Biochemist: The target is 2-C-methyl-D-erythritol 4-phosphate cytidylyltransferase from Bacillota: MESVSVVIAAGGTSGRMEGINKLLAPLGGVPVIIRTVKAFHDIRYIKQIILVIPKKDESEYLSLLSEYRVNRKVKIAYAGSTRRHSVYNGLLSLSDKEGIVLIHDGARPLVTRKIIDECVDGAKRYGVCVAASKSTDTVKIADSIMFIEKTLDRDKVYNAQTPQAFKTEFALDFHKRAEADDLEVTDDCMIAEHYGHNVKIIESDSLNLKITTKSDLVIASAILADGYYTEAHDS

The starting minibinder is: RSAPELFLDALDREAGRRAAAGLPDRLTFAEYARLLPRFARDTGLPQEADAIFRATQPEDDESVPIEELKRRVRRLL

The two are predicted to dock like this:
């Protein structure tokens, strides 16, 4: 079986999050970031998790990881100036640079085992894949003065989420090239697209939300309380 | 007893612990956020812990006196 590793981006920001504090908020009584780590940690085939954080927050995260007994598979890497740099720092920290790597947002604590397994299989088969949910809204392209320029075909529009999964060699190569090219991207699979690699969509849903606001915490809490989410584990 | 009443006790215990350790009688956001998972575990009230946190949390860069945090929690009674 190929080695499977995870890089969790918890460096806080592409400039839109208000610090690290949302990742420490309780969700069903457990810090958001700890739920995210647990979603992968308790899966037997996952060998290593790199948690990418601001250096200033290291002691807090180490304490939490120990308290929740999820530190055995976890290695710390430090955030860079952008999400792309933070992910690359995480990739460079992998002990095994072959196999499969999942890149995941620290603020997505409700990822399911099903989505994780499908992303791993997708990366094995296609080299690069992304969890994405079909858009339920009509999407408009606006011009610089806020008039509608174009309406997209909703049946073809997907909202990218994470995990974004790669054969590890591809992730390392793409990020090395992106570093050399100083490439601006908003997610990891855009890098593969830029260098001409096909990216397979793995269908996900709206329950795998990214927690960026207080209202997202309310939504995530409701999802947990109503039983729409089952934690991943091998028992 | 209500979840806010129980959490006021937790804040008193934290104040005592910090005094014994020579730490300030104030909590940062991160220090406060850490108390809610402990409370949830100790009481079996995870949804109430979430609700208390959302209603009383410090701002991201704020260090708040424990007495002010207690005032915020009392408003939930």
């Amino acid at each position: 079986m190929e080695s499977v590793s995870v890089v969790i981006a918890a460096g806080g920001t592409s400039g839109r999050m208000e610090g690290i504090n949302k990742l420490l908020a309780p969700l069903g009584g457990v810090p958001v970031i700890i739920r995210t780590v647990k979603a992968f940690h308790d899966i037997r085939y996952i060998k290593q998790i790199i948690l990418v954080i601001p250096k200033k927050d290291e002691s807090e995260y180490l304490s939490l990881l120990s308290e929740y007994r999820v530190n055995r598979k976890v290695k710390i890497a430090y955030a860079g100036s952008t999400r792309r740099h933070s992910v690359y720092n995480g990739l460079l920290s992998l002990s095994d640079k072959e196999g499969i790597v999942l890149i995941h947002d620290g603020a997505r604590p409700l990822v399911t085992r099903k989505i994780i397994d499908e992303c791993v299989d997708g990366a094995k088969r296609y080299g690069v894949c992304v969890a994405a949910s079909k858009s339920t809204d009509t999407v408009k392209i606006a011009d610089s003065i806020m008039f509608i320029e174009k309406t997209l075909d909703r049946d073809k529009v997907y909202n990218a989420q994470t995990p974004q999964a790669f054969k590890t060699e591809f992730a390392l190569d793409f990020h090395k090239r992106a570093e050399a090219d100083d490439l601006e991207v908003t997610d990891d699979c855009m890098i593969a697209e830029h260098y001409g690699h096909n990216v397979k969509i793995i269908e996900s849903d709206s329950l795998n939300l990214k927690i960026t606001t207080k209202s997202d915490l309310v939504i995530a809490s409701a999802i947990l309380a109503d039983g729409y989410y089952t934690e991943a584990h091998d028992s | 007893r209500s979840a806010p009443e129980l959490f006021l006790d937790a804040l008193d215990r934290e104040a005592g612990r910090r005094a014994a350790a020579g730490l300030p009688d104030r909590l940062t956001f991160a220090e406060y956020a850490r108390l809610l998972p402990r409370f949830a575990r100790d009481t079996g009230l995870p949804q109430e812990a979430d609700a208390i946190f959302r209603a009383t949390q410090p701002e991201d860069d704020e260090s708040v006196p424990i007495e002010e945090l207690k005032r915020r929690v009392r408003r939930l009674l």

Structural biologist: All the structures and binding effects we discuss come from computation rather than measurement.

Biochemist: Binder P37, in helix 2, rests against target P26, G29 and P31. True or false: P37->T would boost affinity.

Structural biologist: True, predicted affinity rises sharply, and this becomes the working design. Threonine keeps those contacts and adds target V30. Elsewhere, contacts shift, and binder E59 gains a salt bridge to target K214. Proline strains helices, so removing it may help helix 2 settle.

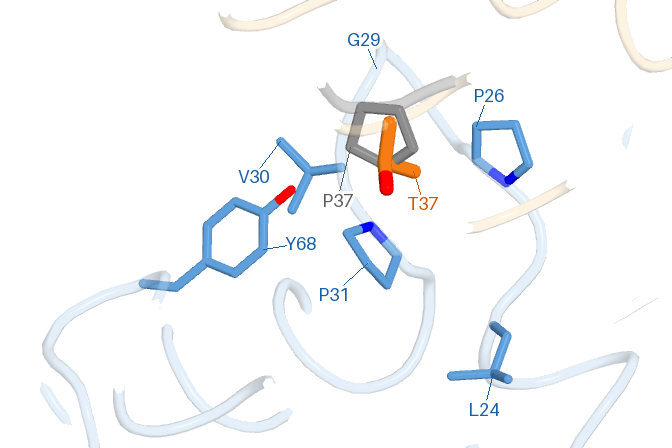
P37->T, with the old side chain gray, the new one orange and target residues, including P26, G29, V30 and P31, blue. These views use one predicted model apiece and draw its polar contacts as dashes; the text goes by what most predictions agree on, which may be fewer bonds.

Biochemist: Next door, binder R38 only grazes target E67. What would you expect from R38->Q?

Structural biologist: Expect weaker binding, so arginine stays. Glutamine grazes E67 too, and the contacts don't explain the drop. Losing a positive charge near that glutamate might.

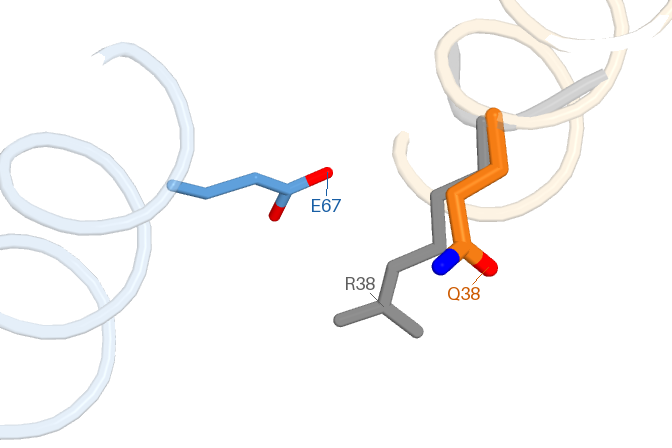
R38->Q with target E67.

Biochemist: Binder A40, in helix 2, lies against target G29. What happens to affinity with A40->Q?

Structural biologist: Predicted affinity falls steeply, and the variant has no reliable placement on the target. Alanine probably sits too close to the target's loop to leave room for a longer side chain.

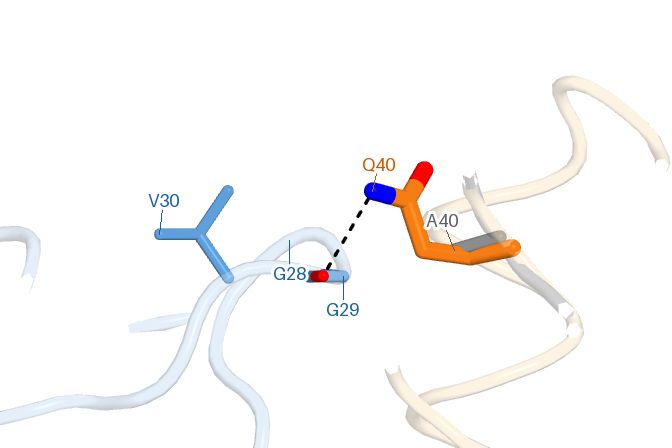
A40->Q with target G28, G29 and V30.

Biochemist: Binder L36, also in helix 2, has no consistent target contact in the working design. Is L36->M predicted to strengthen or weaken binding?

Structural biologist: Neither; predicted binding stays about the same, and we keep leucine. Methionine reaches target P26, but that contact apparently adds little.

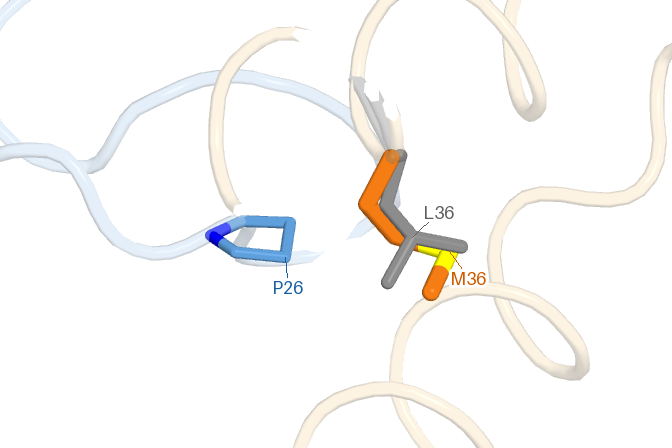
L36->M with target P26.

Biochemist: Binder A33, in helix 2, touches target L24. Could A33->L boost binding?

Structural biologist: No, predicted binding is much weaker, and no dependable bound arrangement emerges. Two leucines can pair well, but the helix seems to approach too closely here for the added bulk.

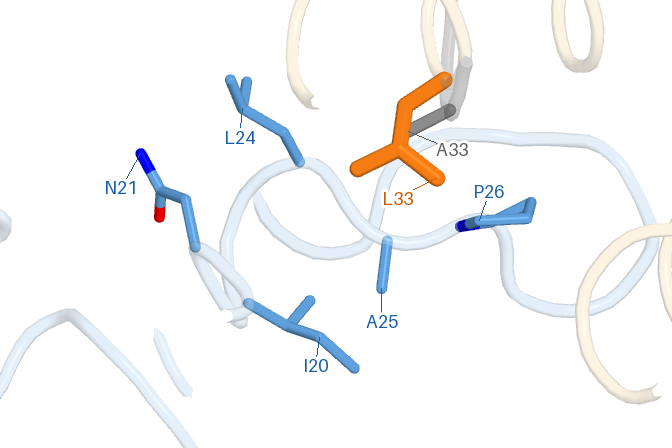
A33->L with target N21, L24 and A25.

Biochemist: Binder T37 nestles against target P26, G29, V30 and P31. What happens if we go with T37->F?

Structural biologist: Modelled binding gets far weaker, and the binder cannot be placed with confidence. The aromatic ring is probably too large to fit against this loop.

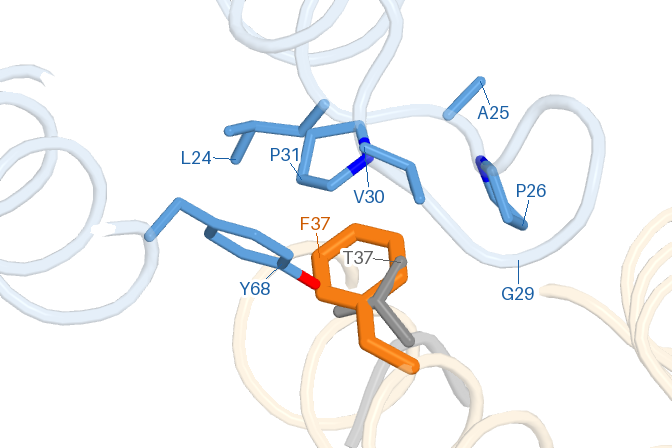
T37->F with target P26, G29, V30, P31 and Y68.

Biochemist: In helix 3, binder R54 hydrogen-bonds to target S221. True or false: R54->I would raise affinity.

Structural biologist: True, predicted affinity goes up, and I54 joins the working design. Isoleucine meets target L217 and V218 and makes a backbone hydrogen bond with target K214, while binder F53 also gains contact with L217. A branched hydrocarbon likely suits this nonpolar patch of helix better than a flexible, charged side chain.

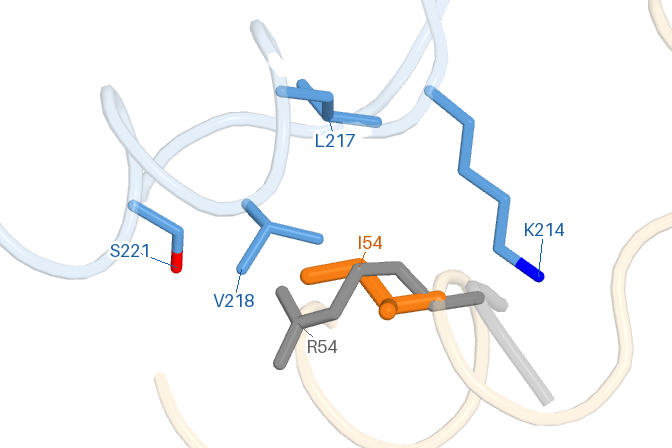
R54->I with target K214, L217, V218 and S221.

Biochemist: Its neighbour, binder F53, now spans target A25, P26 and L217. What would you expect from F53->M?

Structural biologist: Expect weaker binding, so phenylalanine stays. Methionine holds only P26, although binder F29 picks up target A25. The broad ring seems better able to bridge the target's loop and helix.

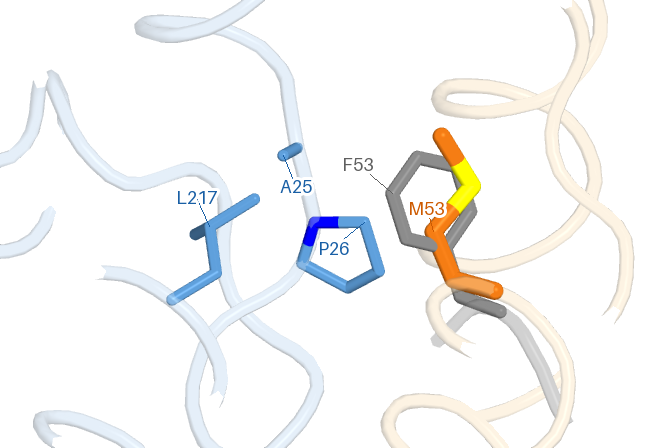
F53->M with target A25, P26 and L217.

Biochemist: Binder F29, in helix 2, leans on target N21 and K22. What happens to affinity when F29->N is introduced?

Structural biologist: Computed affinity rises, and N29 is carried forward. Asparagine touches only N21, so the contacts don't account for the gain. A small amide may simply suit these polar neighbours better than a hydrophobic ring.

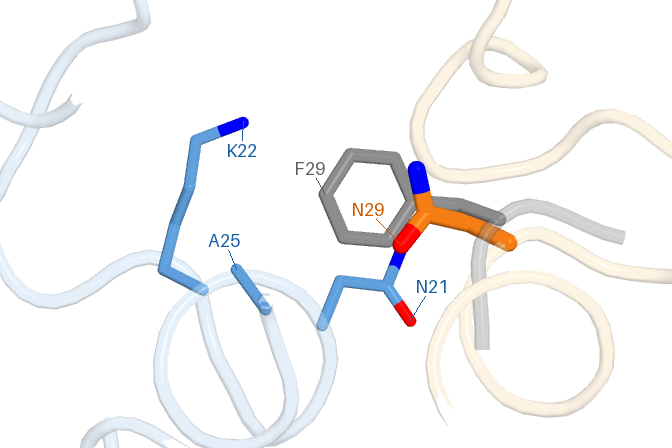
F29->N with target N21, K22 and A25.

Biochemist: Binder E59, in a loop, forms a salt bridge with target K214. Is E59->D predicted to strengthen or weaken binding?

Structural biologist: Neither; the prediction is about level, and E59 remains. The shorter aspartate makes no lasting target contact, which suggests that the direct bridge is worth little, at least while the negative charge is preserved.

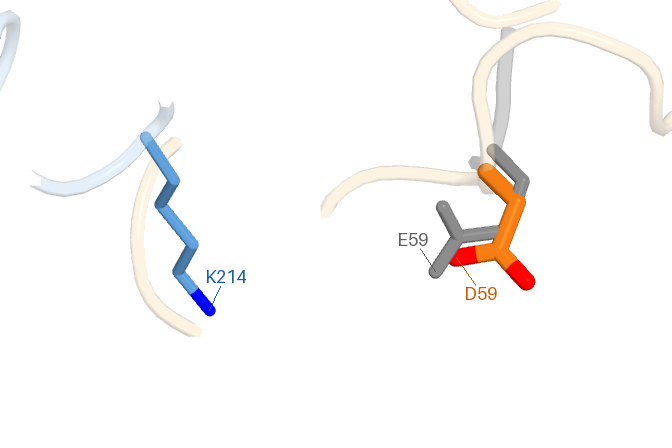
E59->D with target K214.

Biochemist: Binder A40 still sits against target G29. Could A40->H improve binding?

Structural biologist: No, it greatly reduces predicted binding. Histidine still touches G29, and binder R41 and D50 gain packing against target Y68 and S221, respectively, so the contacts don't explain the loss. As with glutamine, I suspect crowding against the loop's backbone.

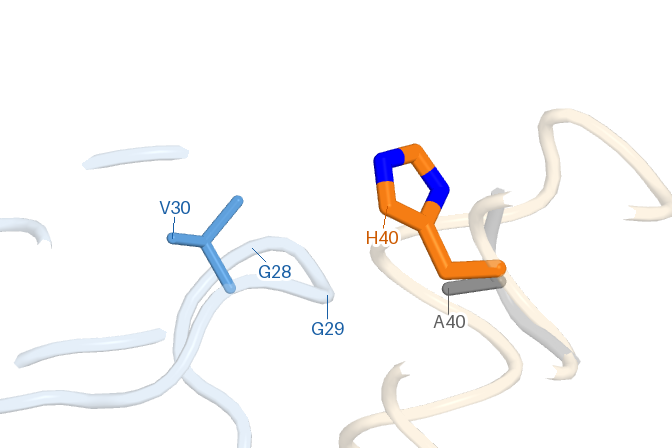
A40->H with target G28, G29 and V30.

Biochemist: Back to binder T37, against target P26, G29, V30 and P31. What happens if we go with T37->S?

Structural biologist: Very little in the prediction, and threonine stays. Serine retains only P31, while binder R34 gains a hydrogen bond to target S63. Threonine's earlier benefit may therefore owe more to replacing proline with a small residue than to extra packing.

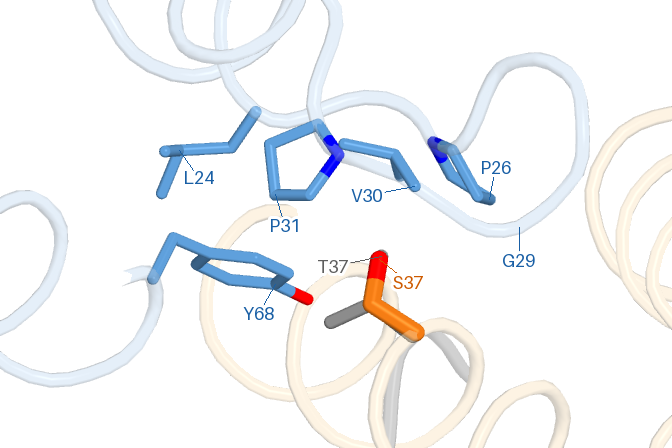
T37->S with target P26, G29, V30 and P31.

Biochemist: Binder A33 still contacts target L24. True or false: A33->Q would boost affinity.

Structural biologist: False; predicted affinity drops a long way. Glutamine hydrogen-bonds to the backbone of target N21, L24 and A25 and presses against the latter two. But binder N29 loses target N21, and binder T37 loses target G29 and V30. The extra bulk probably pries helix 2 away, as leucine's may have, outweighing the new bonds.

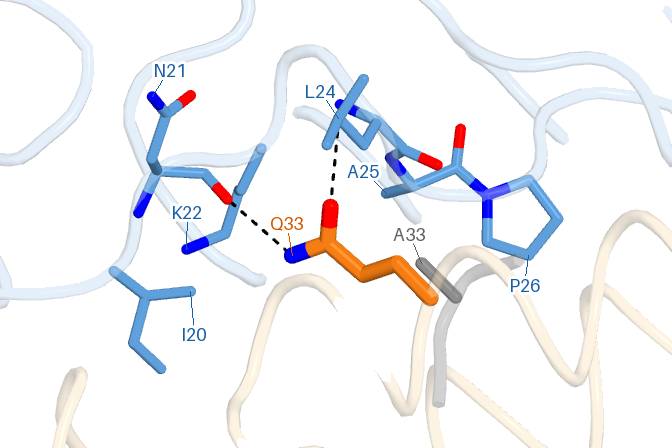
A33->Q with target N21, L24 and A25.

Biochemist: Binder R41, in helix 2, lies along target E67 and forms a salt bridge with it. What would you expect from R41->H?

Structural biologist: Expect weaker binding, so we keep arginine. Histidine finds no consistent partner on the target. Being shorter and mostly uncharged, it presumably cannot replace the ion pair.

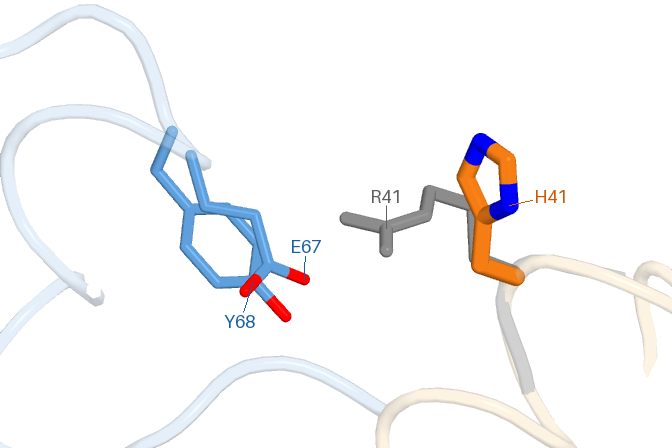
R41->H with target E67 and Y68.

Biochemist: The binder's loop residue Q57 touches target K214. What happens to affinity with Q57->E?

Structural biologist: Predicted affinity holds steady, and glutamine stays. Glutamate only brushes target K22 and K214. The charges are complementary, but no salt bridge forms, which may be why nothing is gained.

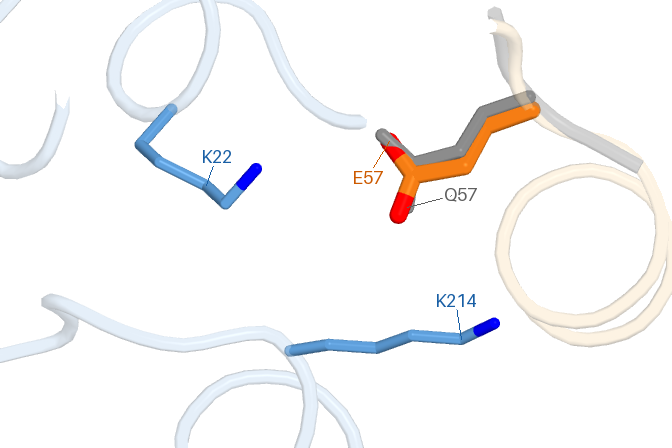
Q57->E with target K22 and K214.

Biochemist: Binder P46, in helix 3, rests on target G28. Is the P46->H variant predicted to bind more strongly or more weakly?

Structural biologist: Neither; predicted binding is much the same, so proline remains. Histidine also contacts G28, suggesting that this position has room for a larger side chain but no particular need for one.

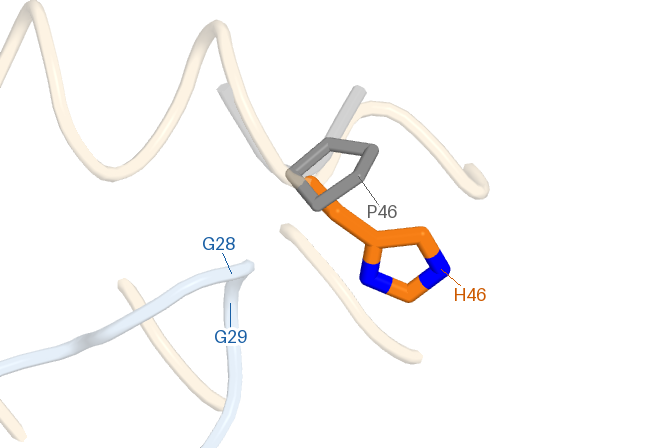
P46->H with target G28 and G29.

Biochemist: Binder D50, in helix 3, touches target L27 and G28, and hydrogen-bonds to target S221 and the backbone of G28 and G29. Could D50->Y boost binding?

Structural biologist: No, predicted binding falls drastically, leaving no trustworthy model of the complex. A compact carboxylate can accept several hydrogen bonds at once, and bulky tyrosine probably can neither reproduce them nor fit the space.

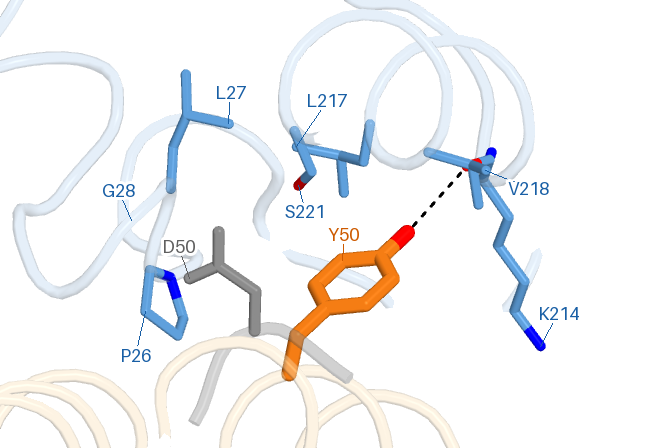
D50->Y with target L27, G28 and S221.

Biochemist: The binder's loop residue D60 makes a salt bridge with target K22. What happens if we go with D60->H?

Structural biologist: Modelled binding gets weaker, and aspartate stays. Histidine merely skims target E18 and N21, so the lost charge pairing is the likely cost.

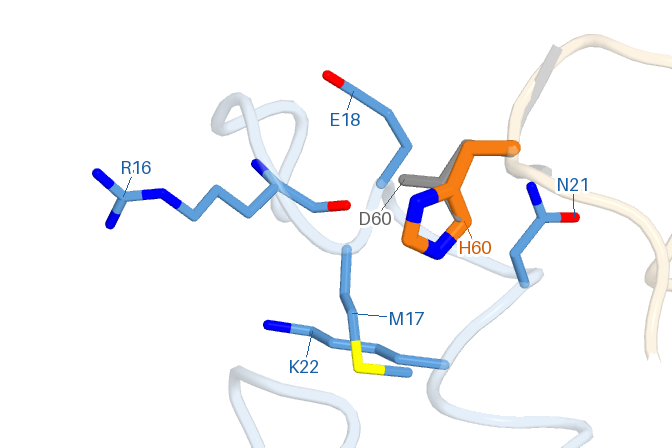
D60->H with target E18, N21 and K22.

Biochemist: Which design comes out best overall?

Structural biologist: The one with the substitutions P37->T, R54->I and F29->N. It is predicted to bind far better than the starting design, with a confidently modelled interface: RSAPELFLDALDREAGRRAAAGLPDRLTNAEYARLLTRFARDTGLPQEADAIFIATQPEDDESVPIEELKRRVRRLL

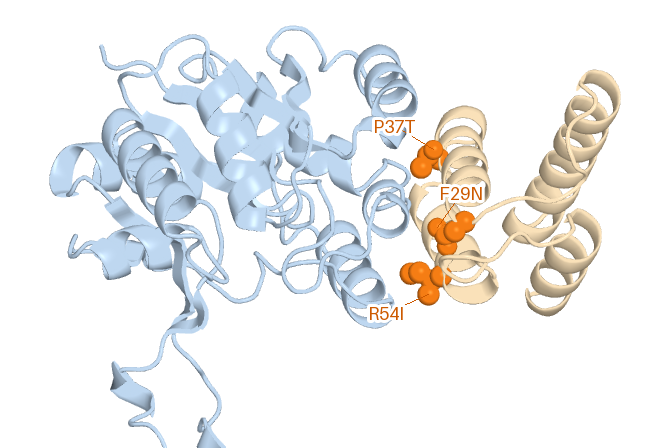
The final complex, with the target pale blue, the binder pale orange and the substituted side chains N29, T37 and I54 as orange spheres.

Biochemist: So what does this target want from a binder?

Structural biologist: The predictions favor small side chains where helix 2 meets the target from L24 to P31: alanine at binder positions 33 and 40, and threonine or serine at 37. At position 29, they prefer polar asparagine to phenylalanine.

On helix 3, they favor aspartate at 50 to hydrogen-bond with the target's glycine pair and S221, an aromatic ring at 53 to span loop and helix, and nonpolar isoleucine at 54 against target L217 and V218.

Around that core, they favor pairing binder R41 with target E67 and binder D60 with target K22, and keeping binder R38. Binder R34 also forms salt bridges with target E60 and E67, though no variant tests it. Binder positions 36, 46, 57 and 59 each tolerate the one substitution tried.

Above all, the predictions argue against proline at binder position 37 and against bulk at 33, 37, 40 or 50, even where a larger side chain adds contacts.